# Substitutions in a minibinder against a DUF1579 domain-containing protein

Target, a DUF1579 domain-containing protein: MKSKLFLSLFYLGGSLAAIAAEELPLNAHLEPLRPLLEKTWKGTFKESKPDKPTVDVQRWERALNGQAIRILHSINDGAYGGETLLIWDEPRKIISFYYFTTGGYTTTGTLEPRGGKFITHEDVKGDANGVTEVRSTSEILPDGKFHVKAEYLKNGEWTPGHEVTYQEAPGSKVVFK

Starting minibinder, 68 residues: VRKRLLRQAREILGDDIDDEAYAEALAEAEENDDSDSASVTIAAADGGDEITVVFSMFGPSLIVVDPS

The predicted pose of the binder on its target:
């Protein structure tokens, strides 16, 4: 009889542990964002007061079999927050995003990788004296932190907006009430 | 929408915004309940400038602007 019976005994124990499903690849146009994925990020808005910080927690994950990136975020343990899907828009040749919020409204915009940075433009609804667009520049710094600086379009002029530096915070969670 | 944004801004800012200005903004939002502005502007409690909260993809932000 063949010696395969001897291997079969060892094989049964090992074979059941070795089976793993392969993950589908991330859409190639989303690959520049991979360093942000499967991580939880926490940052304090620079414009908030030191004794009452405004804190954002974000979770970035691959979604839709790798065709999208999903971001969940919450401010101050659920005072505000939302969900974003980023997806490659083939007709427009740009990453589009769709942002849904705890205010019960939505926004849309674009994200463009550019020279190691990410440029976003977000359309927001405003009144006569309000902000109608947000643009941002963001980058992953050499120390691994994620920096975001935004400007607001107000009354036809680009004005300084918010600034946040996030660091990886694996013990933090996005909170929705 | 606007009422929810005002309440969320109040939760973030607490006593930094003026109580009377907040109450007035809520009353106005009752009349314009279908407003969908992604920002709110409320007088600061210290009697100085206004605070604008912009609700955007990377979360709300705070802007202090001088009234004109």
């Amino acid at each position: 009889m063949k010696s395969k019976l001897f291997l079969s005994l060892f094989y049964l124990g090992g074979s059941l542990a070795a089976i793993a499903a392969e993950e589908l690849p991330l859409n190639a146009h989303l690959e520049p964002l991979r360093p942000l994925l499967e991580k939880t990020w926490k940052g304090t808005f620079k414009e908030s007061k030191p004794d009452k910080p405004t804190v954002d927690v974000q979770r970035w994950e691959r979604a839709l079999n790798g065709q999208a990136i999903r971001i969940l975020h919450s401010i101050n343990d659920g005072a505000y927050g939302g969900e974003t899907l980023l997806i490659w828009d083939e007709p427009r040749k740009i990453i589009s995003f769709y942002y849904f919020t705890t205010g019960g409204y939505t926004t849309t915009g674009t994200l463009e990788p550019r020279g190691g940075k990410f440029i976003t433009h977000e359309d927001v609804k405003g009144d006569a004296n309000g902000v109608t667009e947000v643009r941002s520049t963001s980058e992953i710094l050499p120390d691994g932190k994620f920096h975001v600086k935004a400007e607001y379009l107000k009354n036809g002029e680009w004005t300084p907006g918010h600034e946040v530096t996030y660091q990886e915070a694996p013990g933090s969670k996005v909170v929705f009430k | 929408v606007r009422k929810r944004l005002l309440r969320q801004a109040r939760e973030i800012l607490g006593d930094d915004i003026d109580d009377e200005a907040y109450a007035e903004a809520l009353a106005e939002a009752e009349e314009n309940d279908d407003s969908d502005s992604a920002s709110v502007t409320i007088a600061a409690a210290d009697g100085g400038d206004e605070i604008t909260v912009v609700f955007s993809m990377f979360g709300p932000s705070l802007i202090v602007v001088d009234p004109s």

The site lay mainly on the target's strands. Binder loop 56–60 sat among target residues including Phe97, Tyr99 and Val148. The binder's first helix lay against target Tyr80 and Tyr105, and its loop 36–38 met the target loop around Lys125.

No experiments were involved: all structures and binding effects were computational predictions. Each mutant was made from and compared with the reference, the best design so far.

## 1. Met57Ile

Met57Ile was predicted to be tolerated, with no clear change, and the starting design remained the reference. The branched loop residue still touched target Thr84 and Phe97 and kept its backbone hydrogen bond to Glu122, but lost Tyr99. Either hydrophobic side chain seemed to suit this patch.

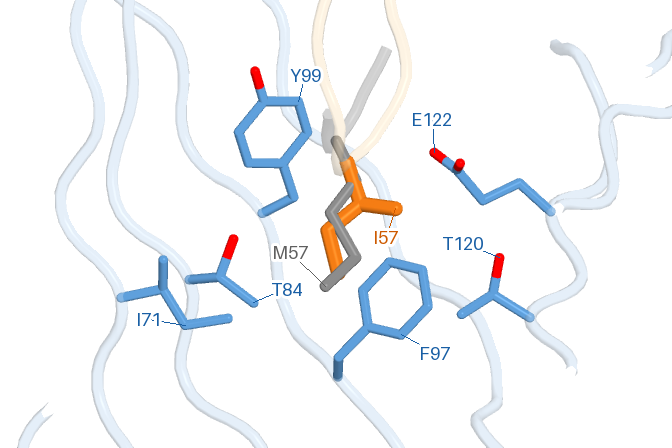
Met57Ile (old side chain gray, new orange) with target Thr84, Phe97, Tyr99 and Glu122 (blue). Only one of the repeated predictions is pictured each time, with dashes for its possible hydrogen bonds; the text counts only contacts that most of the models share.

## 2. Ala38Ser, Met57Ile, Ser61Gln

Ala38Ser, Met57Ile and Ser61Gln together gave higher predicted affinity and entered the reference. Ser38 added a hydrogen bond to the target's Lys125 backbone while losing Val124. On the third strand, Gln61 traded target Phe45 and Tyr152 for Val134 and a hydrogen bond to the His162 backbone. Since Met57Ile alone had been neutral, the new polar contacts plausibly helped, though neither was tested separately.

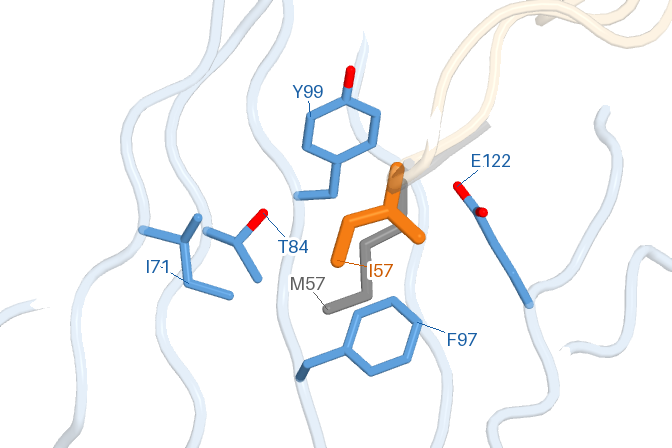
Met57Ile with target Ile71, Thr84, Phe97, Tyr99 and Glu122.

## 3. Ile57Leu, Phe58Tyr

The loop substitutions Ile57Leu and Phe58Tyr were predicted to be damaging and were dropped. Leu57 reached target Thr120 but stopped packing against Tyr99 and Glu122. Tyr58 lost target Gln58 and Trp60. Either the altered branching or the added hydroxyl may have spoiled a close fit.

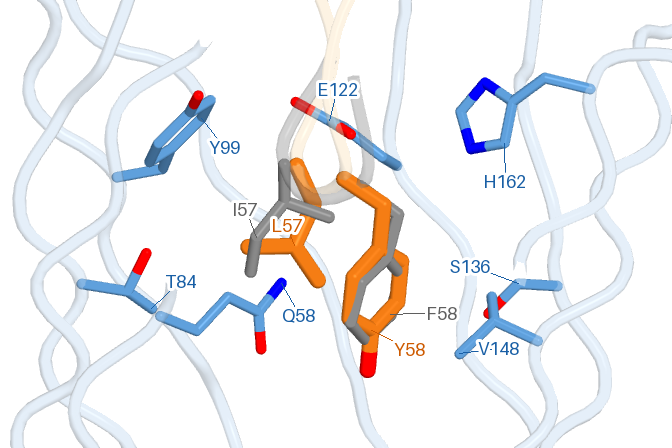
Ile57Leu and Phe58Tyr with target Gln58, Tyr99, Glu122 and Val148.

## 4. Ser37Ile, Gly59Ile

Predicted affinity was lower with Ser37Ile and Gly59Ile, so the reference stood. Ile37 lacked the hydroxyl that had bonded to the target's Lys125 backbone. Ile59 gained target Phe45, His162 and Val164, but binder positions 56 and 59 lost their backbone hydrogen bonds to target Tyr80. The extra packing apparently did not compensate.

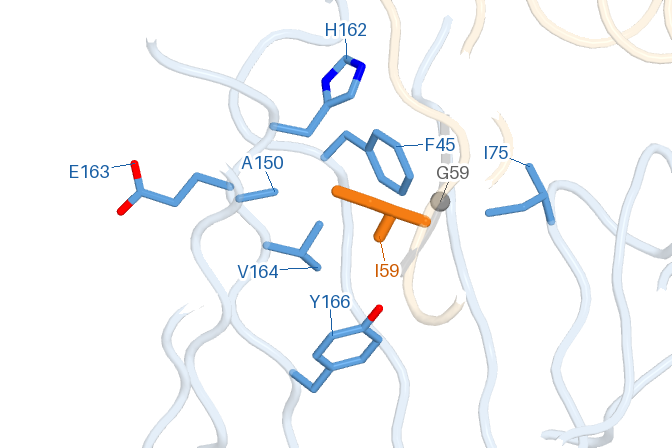
Gly59Ile with target Phe45, His162 and Val164.

## 5. Ser39Ala, Val65Glu

Ser39Ala with Val65Glu was predicted to be advantageous, and both were carried forward. On the third strand, Val65 had only grazed target Asn129, whereas Glu65 formed a salt bridge with target Lys154. On the first strand, Ala39 stayed against target Ala128 but gave up a hydrogen bond to the Asp127 backbone. The charge pair was a plausible benefit, though it was not isolated.

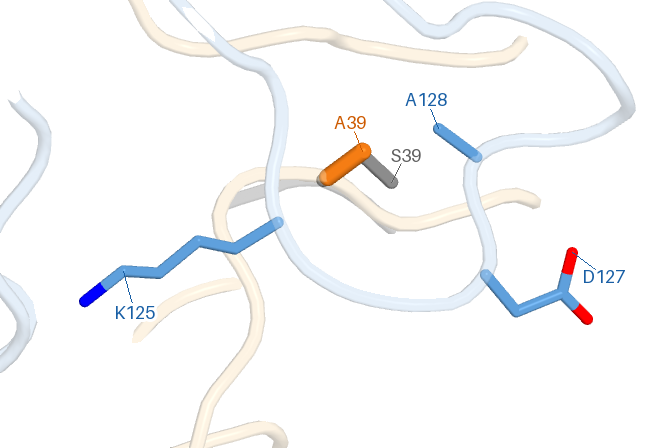
Ser39Ala with target Lys125, Asp127 and Ala128.

## 6. Asp16Thr, Asp36Thr, Phe58Thr

Asp16Thr, Asp36Thr and Phe58Thr gave much lower predicted affinity and were discarded. Removing the loop carboxylates broke salt bridges to target Lys52 and Lys125. Thr58 kept its backbone hydrogen bond to target His162 but lost the ring's contacts with Gln58, Trp60, Phe146 and Val148. The costs of lost charge and lost bulk could not be separated.

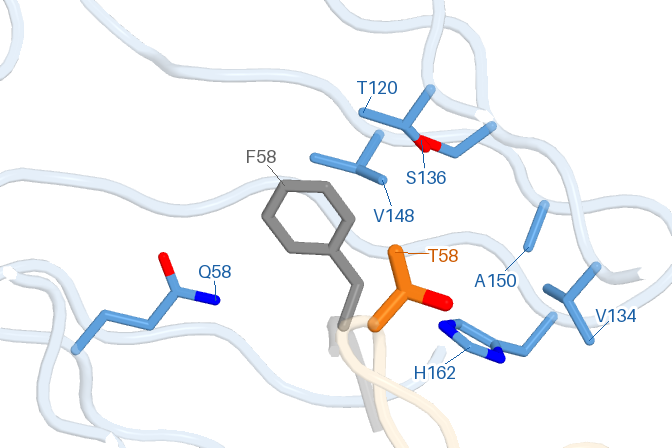
Phe58Thr with target Gln58, Val148 and His162.

## 7. Ser56Val, Gly59Pro

Ser56Val plus Gly59Pro was predicted to be severely damaging and was not kept. Val56 gained contact with target Glu122 but lost its backbone hydrogen bond to Tyr99. Pro59 rested on target Phe45, while binder Pro60 lost its bond to target His162. Both replacements restrict backbone geometry and may have strained the loop.

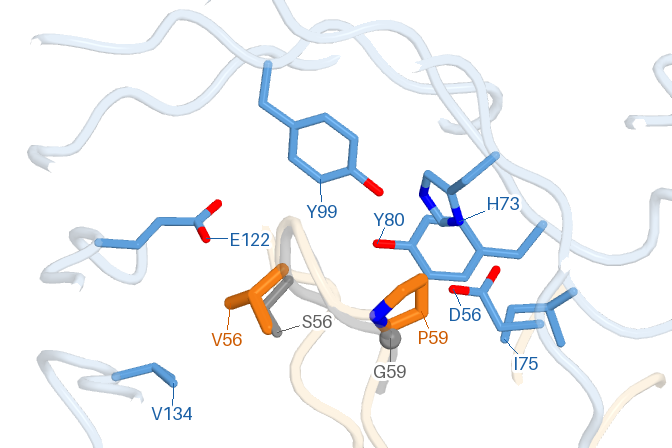
Ser56Val and Gly59Pro with target Tyr80, Tyr99, Glu122 and Val134.

## 8. Val1Thr, Leu13Phe

Val1Thr and Leu13Phe left predicted affinity about level, and the reference was retained. The terminal Thr1 exchanged packing against target Tyr105 for a backbone hydrogen bond with Gly103. In the helix, Phe13 found no stable partner, and the bond from that position to target Lys52 disappeared. Gains and losses may have balanced.

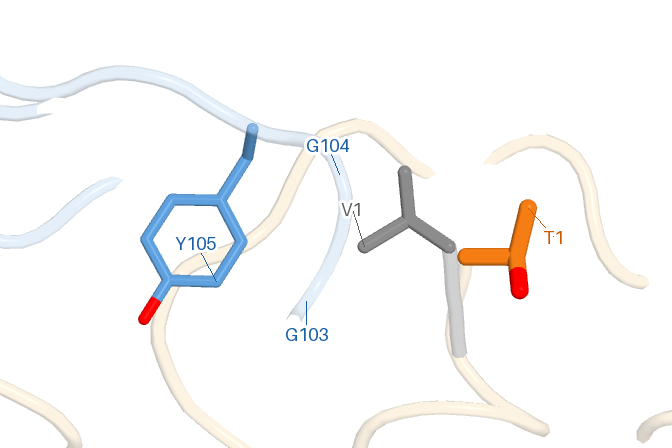
Val1Thr with target Gly103, Gly104 and Tyr105.

## 9. Ile57Ala, Phe58Tyr

Combining Ile57Ala with Phe58Tyr lowered predicted affinity, and neither was adopted. The short Ala57 still touched target Tyr99 but no longer reached Thr84 or Phe97. Tyr58 left target Gln58, Trp60, Phe146 and Val148 for the polar Thr120 and Ser136. The loop probably covered less hydrophobic surface.

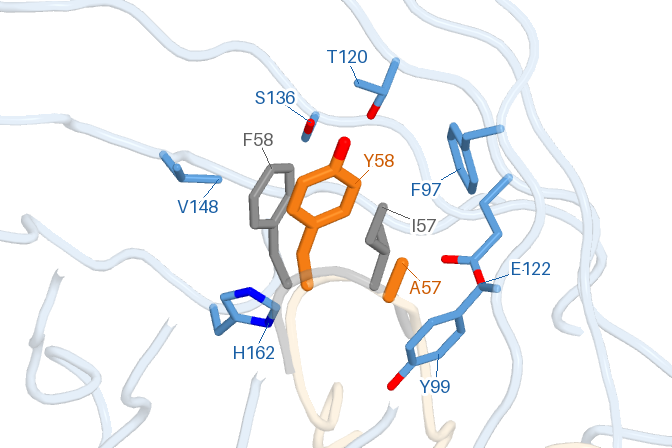
Ile57Ala and Phe58Tyr with target Phe97, Tyr99, Thr120 and Ser136.

## 10. Gln8Thr, Ile57Arg

Predicted affinity was far lower for Gln8Thr with Ile57Arg, which was set aside. In the helix, the shorter Thr8 bonded to the target's Ala79 backbone instead of Thr102 and Gly103. Arg57 placed a charge beside target Phe97 and Tyr99, and binder Phe58 lost target Gln58, Trp60 and Phe146. Burying that charge may have added to the cost of the helix change.

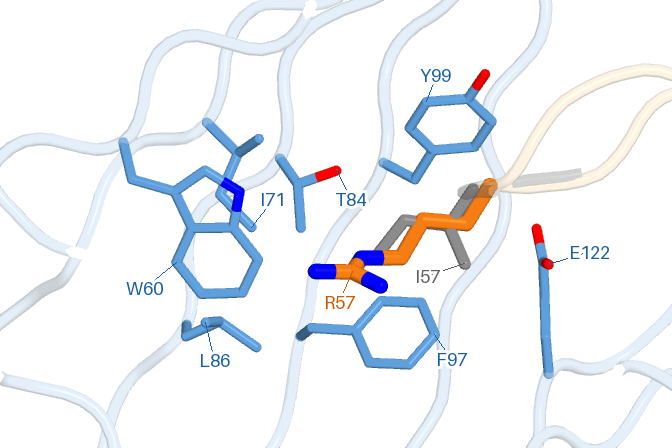
Ile57Arg with target Trp60, Thr84, Phe97 and Tyr99.

## 11. Thr52Ser, Pro60Ser, Ile63Glu

Thr52Ser, Pro60Ser and Ile63Glu were predicted to be strongly damaging, leaving the reference unchanged. Ser52 lost a hydrogen bond to target Asn129, and Ser60 only brushed target Phe45 and Ile75, where the proline ring had rested. Glu63 swapped packing against target Tyr152 for a salt bridge to Lys154, which apparently could not offset the losses.

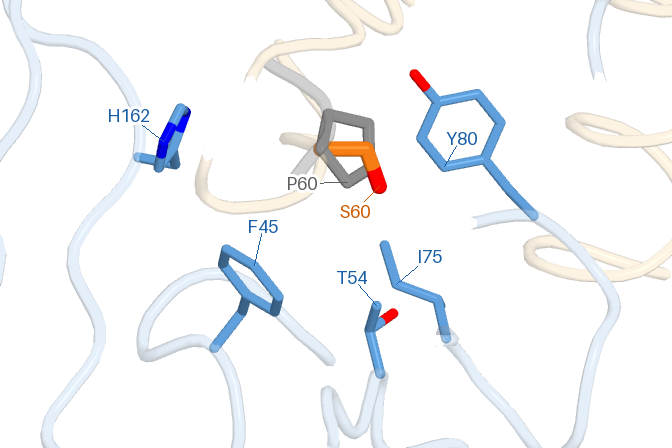
Pro60Ser with target Phe45, Ile75 and His162.

## 12. Phe58Met, Glu65His

The mutant carrying Phe58Met and Glu65His had lower predicted affinity and was dropped. Of the ring's packing partners, Met58 retained only target Val148, suggesting that a flexible chain filled the space less well. His65 hydrogen-bonded to target Asn129 in place of the salt bridge to Lys154.

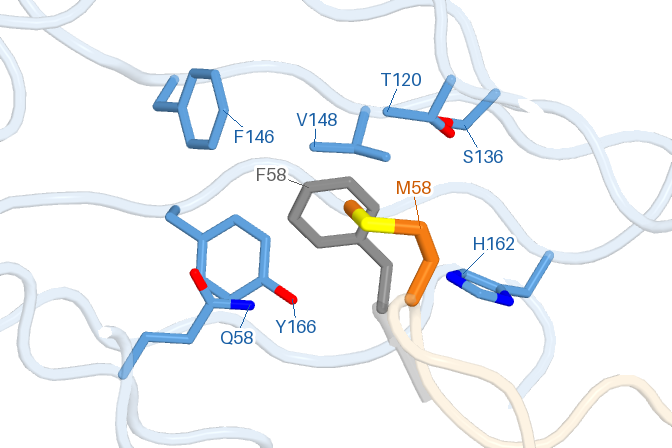
Phe58Met with target Gln58, Phe146 and Val148.

## 13. Ser37Phe, Glu65Gln

Ser37Phe and Glu65Gln were predicted to be damaging and were not retained. Phe37 lay against target Gly126, and binder Ala39 and Thr41 gained backbone pairing with that target loop. However, neutral Gln65 reduced the salt bridge with target Lys154 to a hydrogen bond, and the binder's second strand lost contacts with target Asn129 and Val131. These losses seemed to outweigh the pairing.

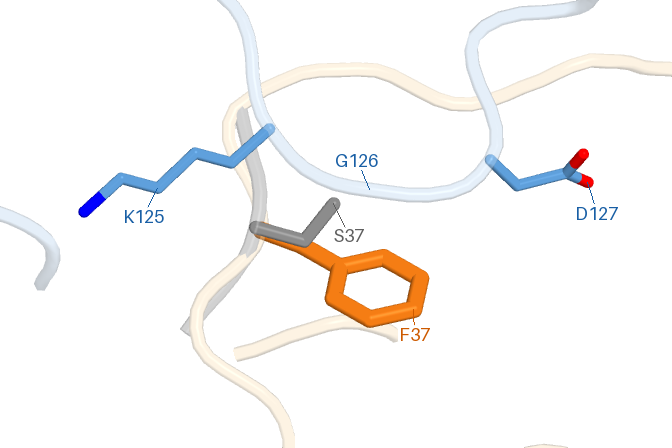
Ser37Phe with target Lys125, Gly126 and Asp127.

## 14. Val1Lys, Ile12Asn

With Val1Lys and Ile12Asn, predicted affinity was much lower, and the reference stood. Binder Val1 and Ile12 had rested on target Tyr105 and Ile75, respectively. The mutant could not be placed reliably, so there were no new contacts to interpret, and lost hydrophobic anchoring remained only a possible cause.

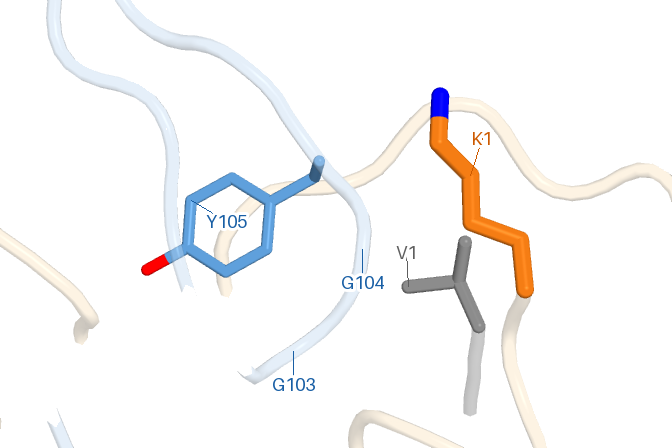
Val1Lys with target Gly103, Gly104 and Tyr105.

## 15. Ser56Trp

Ser56Trp alone was predicted to be advantageous and became the reference. Serine had packed only against target Val134, whereas tryptophan also reached Glu122, Arg135, Ser136, Ala150 and His162. Its backbone hydrogen bonds to target Tyr80 and Tyr99 survived. The large indole probably filled unused space, outweighing some contacts lost by neighbouring binder residues.

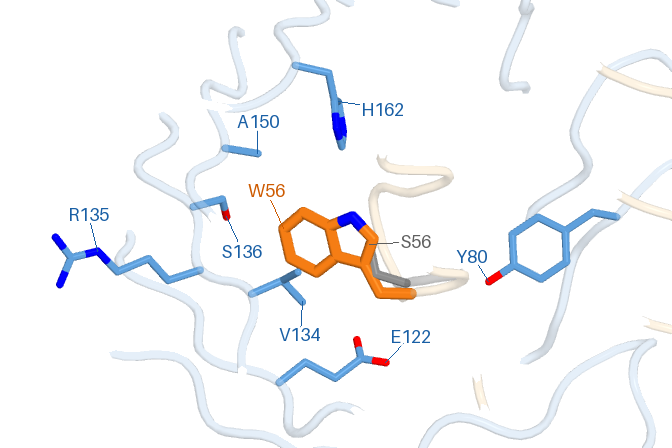
Ser56Trp with target Glu122, Val134, Arg135, Ser136, Ala150 and His162.

## 16. Asp36Asn, Val54Ala

Asp36Asn with Val54Ala sharply lowered predicted affinity and was discarded. Uncharged Asn36 lost the salt bridge to target Lys125, and Ala54, on the second strand, no longer reached target Val124. Binder Trp56 shifted from target Arg135, Ser136 and Ala150 toward Val124 and Tyr152, hinting that Val54 had helped to position it.

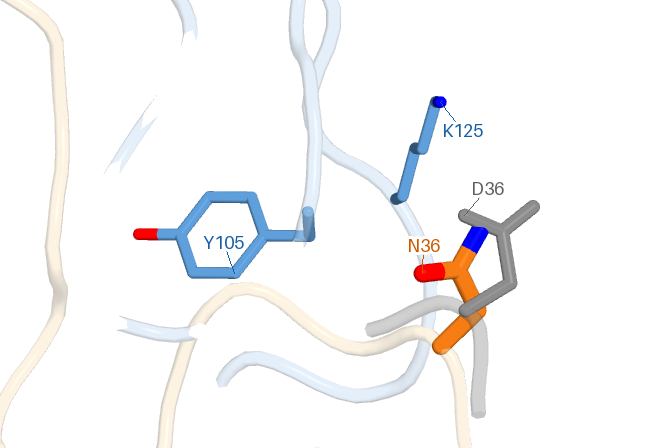
Asp36Asn with target Tyr105 and Lys125.

## 17. Arg4Thr, Glu11Ala, Ser37Met

Together, Arg4Thr, Glu11Ala and Ser37Met were predicted to be damaging, and none was kept. In the helix, Thr4 lost a hydrogen bond to the target's Gly103 backbone, and Ala11 lost the salt bridge to target Lys177. Met37 exchanged a hydrogen bond to target Lys125 for contact with Gly126. New backbone pairing by binder Ala39 and Thr41 again appeared insufficient.

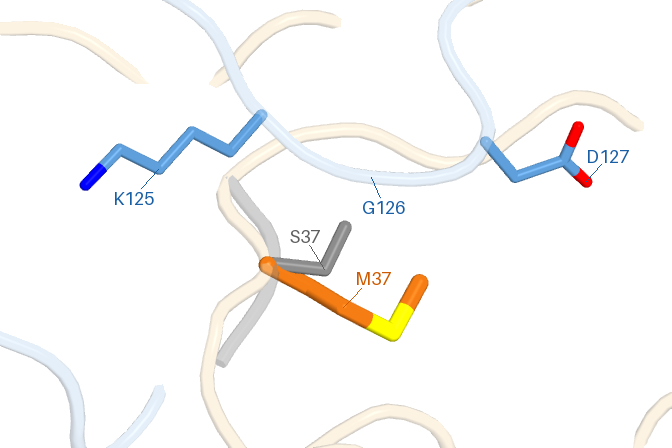
Ser37Met with target Lys125, Gly126 and Asp127.

## 18. Phe58Tyr

On its own, Phe58Tyr gave far lower predicted affinity and was not adopted. Tyr58 gained target Gln58 and Tyr166 but lost Phe146 and its backbone hydrogen bond to His162. Binder Trp56 also lost its bond to target Tyr80 and its contact with Glu122. Accommodating the hydroxyl seemed to disturb the wider loop, consistent with the poorer predictions for both earlier Tyr58 mutants.

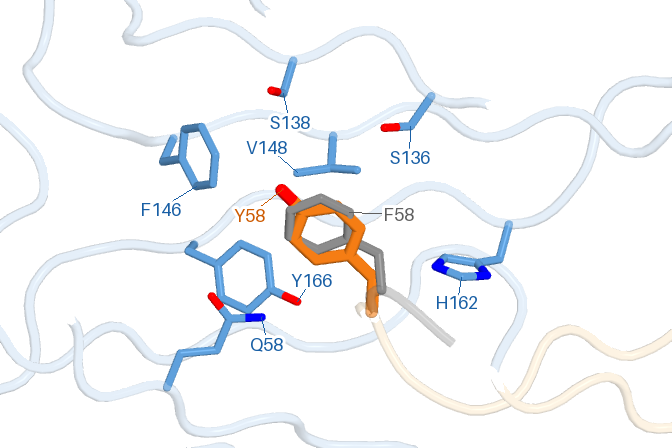
Phe58Tyr with target Gln58, Phe146, Val148, His162 and Tyr166.

## The final design

The best design was mutant 15: VRKRLLRQAREILGDDIDDEAYAEALAEAEENDDSDSSAVTIAAADGGDEITVVFWIFGPQLIVEDPS

It carried Ala38Ser, Ser39Ala, Ser56Trp, Met57Ile, Ser61Gln and Val65Glu. Its interface was modelled with confidence, and its predicted affinity was far higher than that of the starting design.

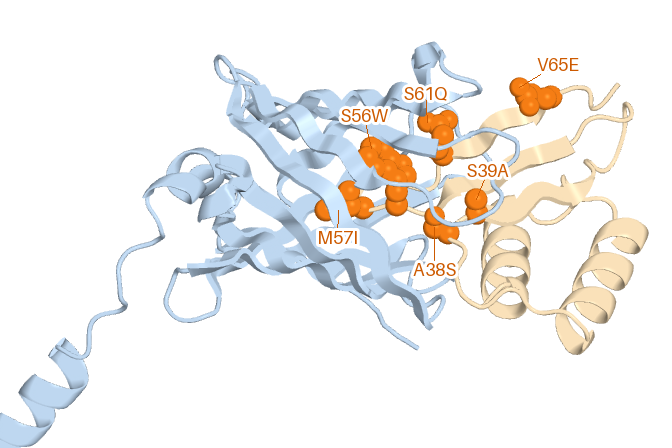
The final complex, with the target pale blue, the binder pale orange and side chains that differ from the start as orange spheres.

## What the predictions favored

The predictions favored a closely fitted hydrophobic binder loop: tryptophan at 56, isoleucine or methionine at 57, and phenylalanine at 58, followed by glycine and proline. Single substitutions supported the choices at 56–58, while the other preferences were inferred from combined changes.

Around that loop, the favored designs paired binder Asp36 and Glu65 with target Lys125 and Lys154, and kept the acids at 11 and 16 near other target lysines. They had hydrogen-bonding side chains at binder positions 4, 8, 37, 38 and 61, and nonpolar ones at 12, 54 and 63.

The clearest change to avoid was tyrosine at 58. The predictions also disfavored mutants that removed the ring at 58, put alanine or arginine at 57, replaced Gly59 or Pro60, placed a large hydrophobic residue at 37, or neutralized the acids facing target lysines.